Designing an antibody Fv against an Archease domain-containing protein

The target is an Archease domain-containing protein from unclassified Planctomycetota, possibly a single domain of it: MAKQCCTFEHTADLGLSARADSLAELLEALGEGLAAEICPSEQVRPAQVREAEARSEDGEALAVDFLVEVMNAIQVDRFMVHHISAQAGEWHVRAELHGEPYDADRHAIDREVKAVTYHALRIERVEGRWQGEVILDL

The starting Fv, with heavy (HC) and light (LC) chains each numbered sequentially: VH: EVQLVESGGGLVQPGGSLRLSCATSGYTSETYVAHWVRQAPGKGLEWVASIDDFDGEKNYNQRFKGRFTISLDKSKRTAYLQMNSLRAEDTAVYYCASGPRTQLLYWGQGTLVTVSS VL: DIQMTQSPSSLSASVGDRVTITCRASQSITSNDVTYLHWYQQKPGKAPKVLISYGAYLQSGVPSRFSGSGSGTDFTLTISSLQPEDFATYYCQHSYSSPITFGQGTKVEIK

The predicted pose of the binder on its target:
């Protein structure tokens, strides 16, 4: 099964829900989902790369720490993200963020994400496949 | 600034062994991938092996499998290439290269290995 | 393994000429719109230097006369107006999968 991410409403916030065959692909899907909610991926050219890395104590902490790295690359460093390629182990992720610097003529900013929350956070392996849900504070 | 310094090259007889070192400094990232790339006199670039600091994964050009072994000392940020059963055709400049994953952003100046009787 | 084939093997050109070097991969090295193709310049007695990453991204400090294009299996390095310092050997390399491989090189010589 290819990696997948979708969104859902959670009160005044936004949820990401993803499934994948590996932890690395799950984190890719969540990170790409976060990036796409800030700026549609079709507006972002994967012409350059930035590296993101996180190490944590468990899968839930890893997902939050990684998504914070992605969020900061976009919102602090103004590097828009199209595609993420990651390696992951317990509990370490190293990823390439493929994208380009912000361009006001091409990039529509749909949302600002204030935080990646621990609320109802779930990262789990079920029948050999990975799934996860993360709530974003808007 | 990232710097890579190769050492350990020299003259060796056919059938001999040699260990090359690549000392790395100036890194800001936690992990990196170290590569060895060689170039015989007047010839092109040939990738030899890599080791990924992230998980210890080693990859070899099949031409050298069984004769060459790559390793890494994480505490010294130093990669090694152990070359055994050397042949005249292994005569080359051996470069150390590094960067995220398989991207070769940083290169050393190379160390010459001459395999001759 | 993915083979990288460069063309031509060598060429002679004059200062000011437009130079085009091609590189072909034995299978696609583009995935999710990312092209895993890199270009290097090597001058005699020196280590290679990266010019272009991911098909078209010009590395810092590399002159704008260099450009890269292509996707999938066919790639081009272009020098729009050749300068004396550009006489060198150029290599393409893929980072799509292990093992990584280089093209055989293209030597650019003064005419």
């Amino acid at each position: 099964m290819a990696k997948q991410c979708c969104t859902f409403e959670h009160t005044a916030d936004l949820g990401l829900s993803a499934r994948a065959d590996s932890l690395a692909e799950l984190l890719e899907a969540l990170g790409e989902g976060l990036a796409a909610e800030i700026c549609p991926s079709e507006q972002v050219r994967p012409a350059q790369v930035r590296e993101a890395e996180a190490r944590s104590e468990d899968g839930e902490a890893l997902a939050v720490d990684f998504l914070v790295e992605v969020m900061n690359a976009i919102q602090v460093d103004r590097f828009m993200v199209h595609h993420i390629s990651a390696q992951a182990g317990e509990w370490h992720v190293r990823a390439e963020l493929h994208g380009e610097p912000y361009d006001a003529d091409r990039h529509a900013i749909d949302r600002e994400v204030k935080a990646v929350t621990y609320h109802a956070l779930r990262i789990e392996r079920v029948e050999g496949r990975w799934q996860g849900e993360v709530i974003l504070d808007l | 600034e990232v710097q890579l310094v190769e050492s350990g090259g020299g003259l060796v007889q056919p059938g001999g062994s040699l260990r090359l070192s690549c000392a790395t400094s100036g890194y800001t990232s936690e992990t990196y991938v170290a590569h060895w790339v060689r170039q015989a006199p007047g010839k092109g670039l040939e990738w030899v092996a890599s080791i990924d600091d992230f998980d210890g994964e080693k990859n070899y050009n099949q031409r050298f499998k069984g004769r060459f072994t790559i390793s890494l000392d994480k505490s010294k940020r130093t990669a090694y290439l152990q070359m055994n059963s050397l042949r005249a055709e292994d005569t080359a400049v051996y470069y150390c290269a590094s960067g995220p994953r398989t991207q070769l952003l940083y290169w050393g100046q190379g160390t010459l290995v001459t395999v001759s009787s | 393994d993915i083979q990288m084939t460069q063309s031509p093997s060598s060429l002679s050109a004059s200062v000011g000429d437009r130079v085009t070097i091609t590189c072909r991969a034995s299978q696609s090295i583009t995935s999710n719109d990312v092209t895993y193709l890199h270009w290097y310049q090597q001058k005699p007695g020196k280590a290679p230097k990266v010019l272009i990453s991911y098909g078209a991204y010009l590395q810092s400090g590399v002159p704008s006369r260099f450009s890269g294009s292509g996707s999938g299996t066919d790639f081009t390095l272009t020098i729009s107006s050749l300068q004396p310092e550009d006489f060198a050997t150029y290599y393409c390399q893929h980072s799509y999968s292990s093992p990584i491989t280089f093209g055989q090189g293209t030597k650019v010589e003064i005419k």

Every structure and binding change here is a computational prediction, not an experimental observation.

What does the swap LC V34L do in CDR-L1?

Prediction: It ranks worse, so the starting design remains the parent. V34 rests against target P46, H83 and H98, whereas leucine lies against A47, Q48 and V49. HC D52 and R101 also lose target Q87, and LC N32 loses H83. The longer side chain seems to shift the whole pose.

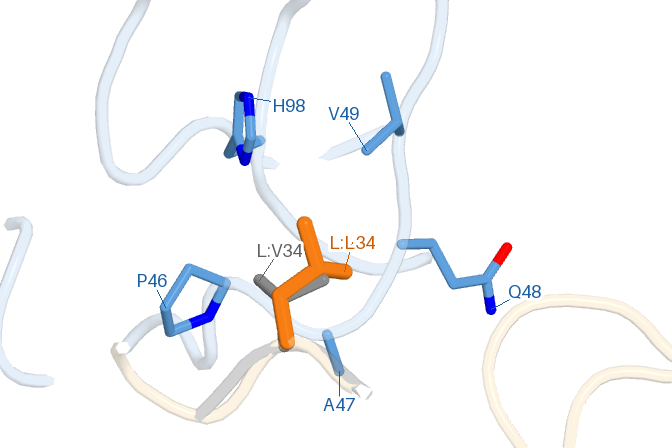
LC V34L near target P46, V49 and H98, with the old binder laid onto the new pose; old side chains are gray, new ones orange and target residues blue. Here and below, any dashes link polar atoms that lie close in one sampled model; the text follows the consensus of the predictions, so the two can differ.

What about LC V34I, together with HC P100M + T102S in CDR-H3?

Prediction: This is a better predicted binder and becomes the parent. Isoleucine, β-branched like valine, stays on target H83 and H98, though it leaves P46. HC M100 packs against target E51, which proline only grazed, and neither residue at HC 102 makes a lasting contact. Methionine's reach may help, but the credit cannot be divided.

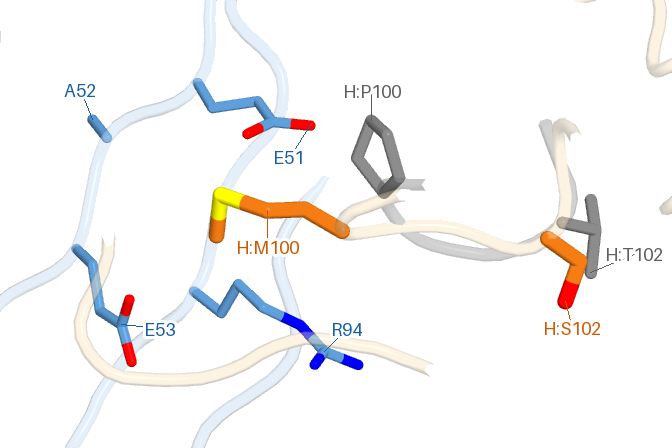
HC P100M + T102S with target E51, E53 and R94.

How does this parent respond to HC S29L + LC Y54F?

Prediction: It ranks about the same, and the parent stays. In CDR-H1, leucine settles against target E51, where serine merely brushed E53. In CDR-L2, phenylalanine keeps the ring on target V49 and H98 but gives up the hydrogen bond to E96. The swaps could both be neutral, or they could cancel.

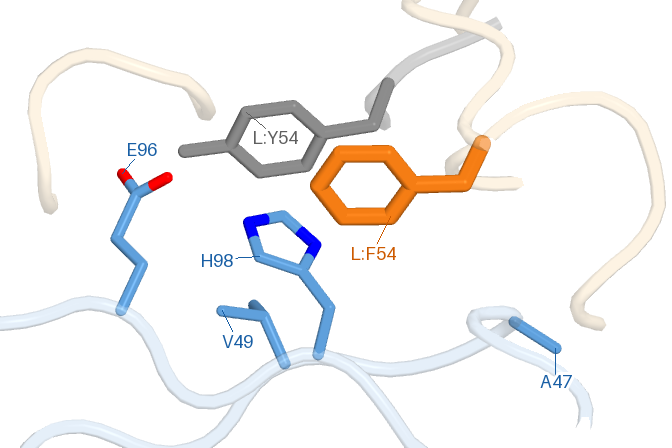
LC Y54F with target V49, E96 and H98.

Suppose HC S29L is paired with LC N32Y instead?

Prediction: The pair is expected to hurt and is dropped. Leucine again meets target E51, and tyrosine reaches H83, where asparagine had no stable partner. However, HC R101 now sits near target R94, and repulsion between these positive charges may outweigh the added packing.

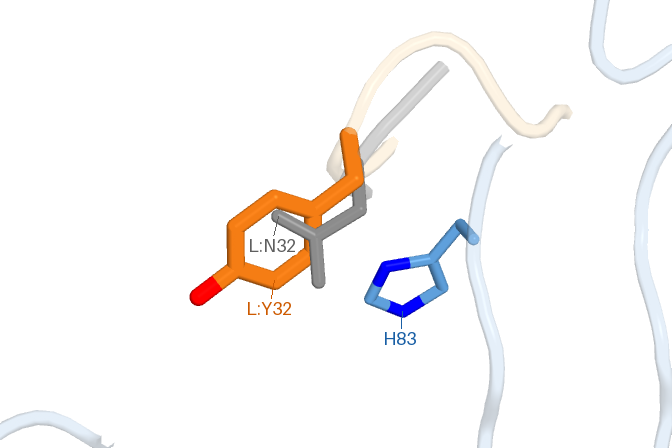
LC N32Y beside target H83, with the old binder laid onto the new pose.

What follows from HC E30D + T31S + R101L?

Prediction: The variant is far less likely to bind, by the model. The shorter D30 loses the salt bridge to target R55 and the backbone hydrogen bond to E53, yet remains near E53's negative charge. S31 hydrogen-bonds to R94 in place of E53. In CDR-H3, L101 lies along target R94, A95 and E96 but cannot replace arginine's salt bridge to E96. Lost charge pairing is a plausible cause, though no swap is isolated.

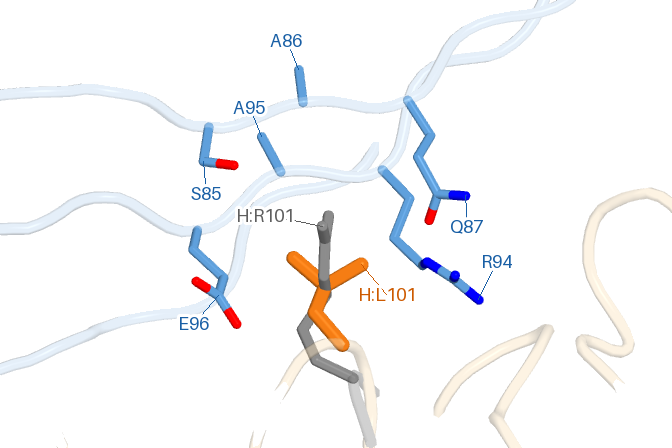
HC R101L with target Q87, R94, A95 and E96.

Keeping the same parent, what does LC Y57I do?

Prediction: It is predicted to destabilize the complex greatly. This CDR-L2 tyrosine spans target P46, A47, Q48 and H98 and hydrogen-bonds to H98. Isoleucine retains only A47 and Q48, suggesting that this edge suits a long, flat side chain.

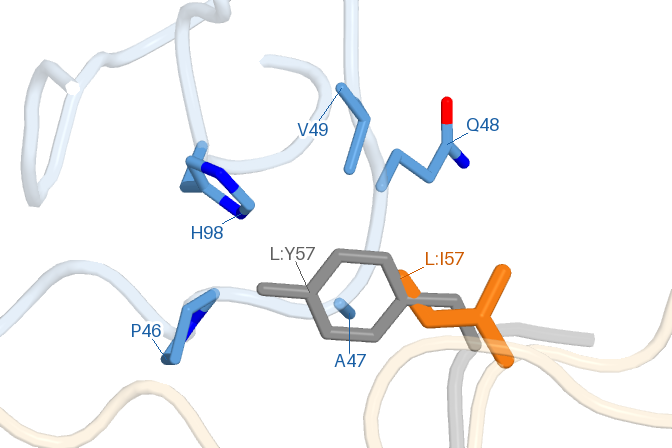
LC Y57I with target P46, A47, Q48 and H98.

And HC E30Y on its own?

Prediction: It ranks worse. Tyrosine removes the like-charge pairing with target E53, packs against it and keeps the backbone hydrogen bond, while HC S29 gains a hydrogen bond to E51. But the R55 salt bridge goes, and HC R101 approaches target R94. Those costs apparently dominate.

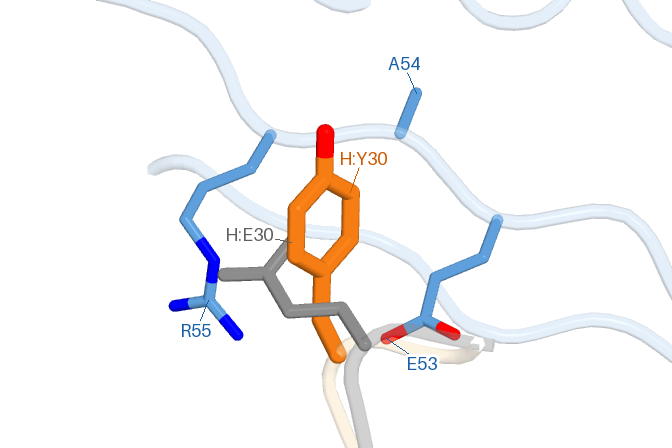
HC E30Y with target E53 and R55.

How does HC T31L + F54I + LC L58F fare?

Prediction: It is a far poorer predicted binder, and the model cannot place it reliably. In the parent, HC T31 hydrogen-bonds to target E53, the CDR-H2 ring of HC F54 covers Q87, A88, H92, V93 and R94, and LC L58 has no persistent contact. Losing that broad ring is a reasonable suspect, but the new contacts are unknown.

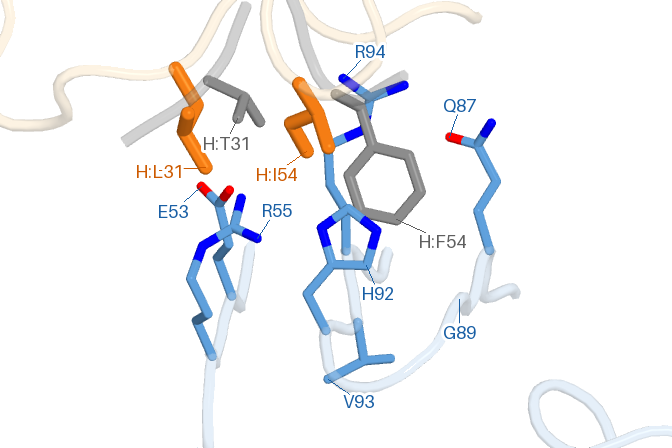
HC F54I + T31L near target E53, Q87, H92 and R94, with the variant laid onto the earlier design's pose.

What happens with HC T31S + M100W + R101L?

Prediction: This step ranks far worse, with no trustworthy pose. It alters the residues that meet target E53, E51 and E96, respectively. Tryptophan may be too bulky, but T31S and R101L also appeared together in an earlier large loss, so it need not be the cause.

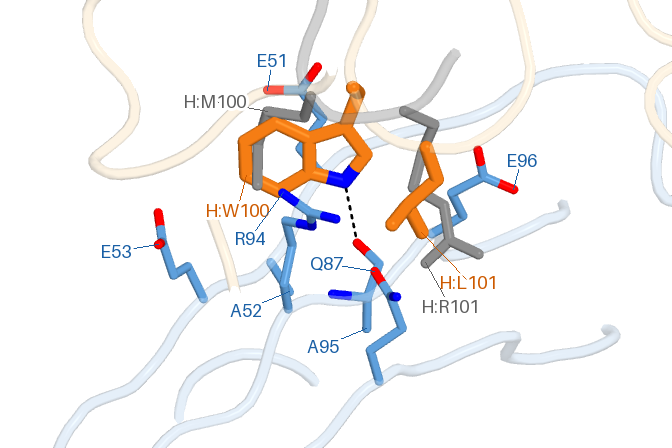
HC M100W + R101L with target E51, Q87, R94 and E96.

What does LC Y54F do without HC S29L?

Prediction: It is predicted to stabilize the complex and is carried forward. The ring still lies on target V49 and H98. With the hydroxyl's bond to E96 gone, HC R101 and S102 gain backbone hydrogen bonds to that residue, and LC D33 packs against P46. Removing the hydroxyl may free E96 for CDR-H3. In hindsight, S29L seems to have offset this benefit.

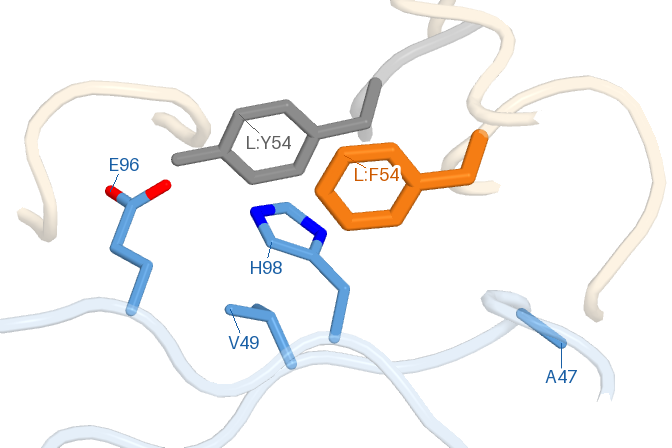
LC Y54F on its own, with target V49, E96 and H98.

From this parent, what comes of LC N32S + F54Y + Y57H?

Prediction: The set is expected to hurt badly. S32 keeps target H83, Y54 keeps V49 and H98, and H57 meets Q48, where this parent's tyrosine only skimmed A47. The backbone bonds from HC R101 and S102 to target E96 vanish. That fits the idea that the hydroxyl interferes, although the other swaps may contribute.

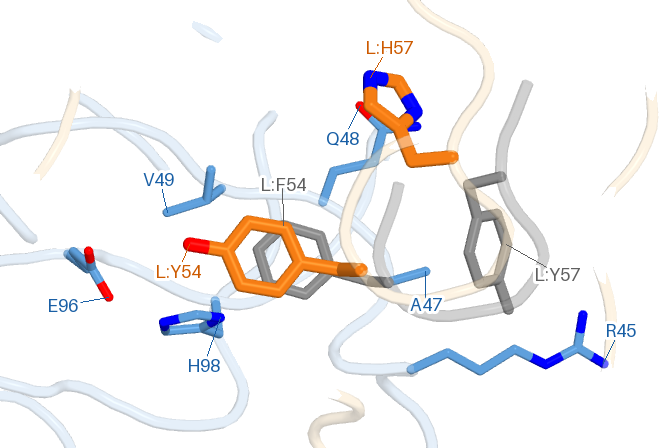
LC F54Y + Y57H with target Q48, V49, E96 and H98.

What about LC N32Y alone?

Prediction: The ranking is essentially unchanged, so asparagine stays. Both side chains lie against target H83, and the ring adds no new partner. This points toward HC S29L in the earlier pairing, though the parent was different then.

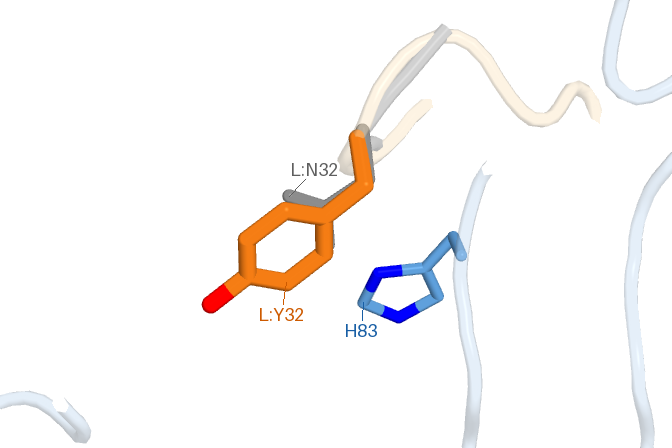
LC N32Y beside target H83.

What does one extra methylene do in HC D55E?

Prediction: It ranks far worse. In CDR-H2, glutamate hydrogen-bonds to target H92, where aspartate hardly reached Q87. HC Y32 gains contacts with R94 and E96, and HC D53 forms a salt bridge with R94. Meanwhile HC E30 leaves target E53 and R55, and HC T31 loses E53. This mixed exchange does not clearly explain so large a drop.

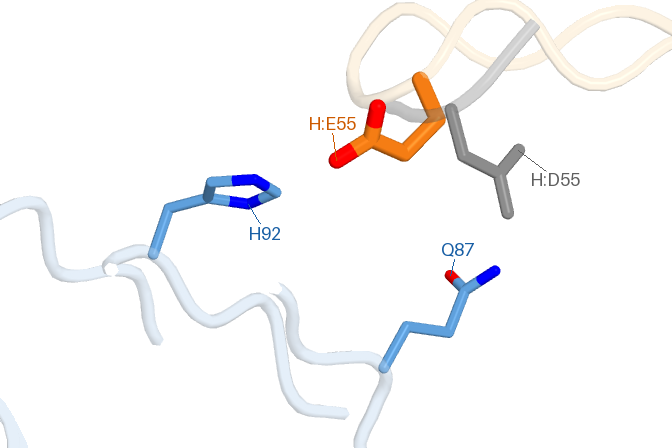
HC D55E with target Q87 and H92.

How does the parent take HC Y32N + L104I?

Prediction: The pair is more likely to bind, by the model, and becomes the parent. In CDR-H1, tyrosine only grazed target R94, while the compact asparagine packs against it and hydrogen-bonds to E51. Neither residue at HC 104 holds a target contact. HC D53 gains a salt bridge to R94, HC Q103 reaches V49, and LC N32 makes a backbone hydrogen bond to H82. Asparagine is the more obvious contributor, but it is not isolated. HC E30 and T31 lose the same contacts as with D55E, so those losses alone cannot explain that result.

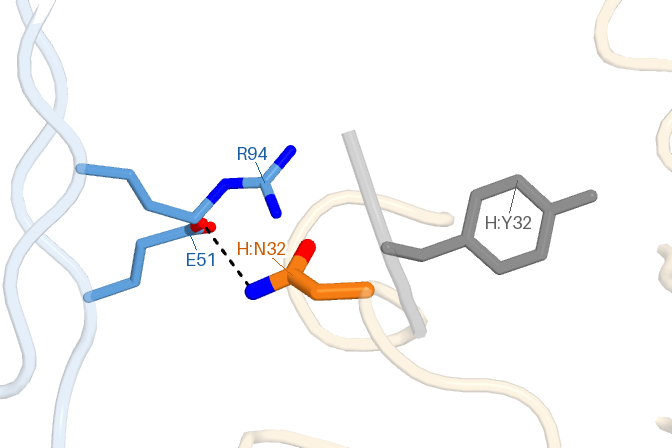
HC Y32N with target E51 and R94.

What is the effect of HC N32K + LC D33Y?

Prediction: It is a much poorer predicted binder, and the parent stays. Lysine might seem a natural partner for target E51, yet it only packs there, giving up the hydrogen bond and the R94 contact. LC Y33 lies on target H83 rather than H82, and LC N32 loses its backbone bond to H82. Either larger side chain may disturb the fit.

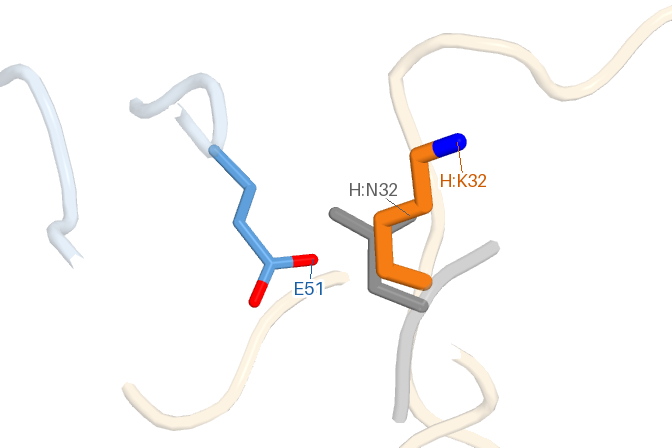
HC N32K beside target E51, with the old binder laid onto the new pose.

The best design overall carries HC Y32N + P100M + T102S + L104I and LC V34I + Y54F. It ranks far better than the start, with a confidently predicted interface: VH: EVQLVESGGGLVQPGGSLRLSCATSGYTSETNVAHWVRQAPGKGLEWVASIDDFDGEKNYNQRFKGRFTISLDKSKRTAYLQMNSLRAEDTAVYYCASGMRSQILYWGQGTLVTVSS VL: DIQMTQSPSSLSASVGDRVTITCRASQSITSNDITYLHWYQQKPGKAPKVLISFGAYLQSGVPSRFSGSGSGTDFTLTISSLQPEDFATYYCQHSYSSPITFGQGTKVEIK

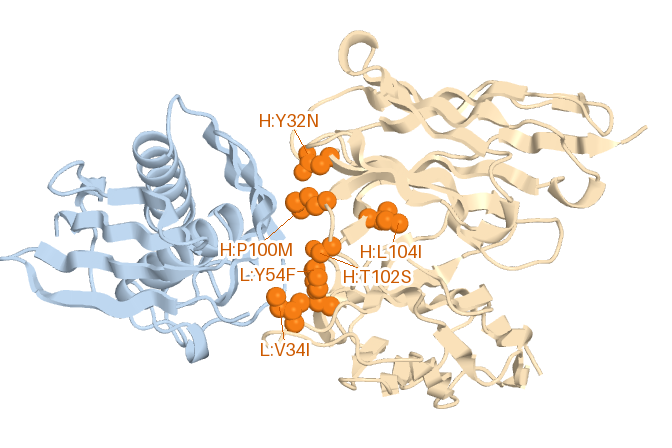
The final complex, with the target pale blue, the binder pale orange and side chains that differ from the start as orange spheres.

What does this target want from a binder? The predictions favor covering its strands with rings and placing polar partners beside its charges. HC F54 provides the ring across target Q87 to R94, with acidic HC D52 and D53 pairing with R94. A small amide at HC 32 serves target E51, flexible HC M100 spans V49, E51 and E96, and HC R101 and S102 hydrogen-bond to E96. On the light chain, the model favors β-branched I34 against target P46, H83 and H98, a ring without a hydroxyl at LC 54 over V49 and H98, and tyrosine at LC 57 along the R45 to A47 loop.

The predictions argue against leucine at LC 34, isoleucine at LC 57, glutamate at HC 55 and tyrosine at HC 30. Less certainly, since these swaps came in groups, they discourage leucine at HC 29, lysine at HC 32, tyrosine at LC 33 and replacing HC F54 or R101.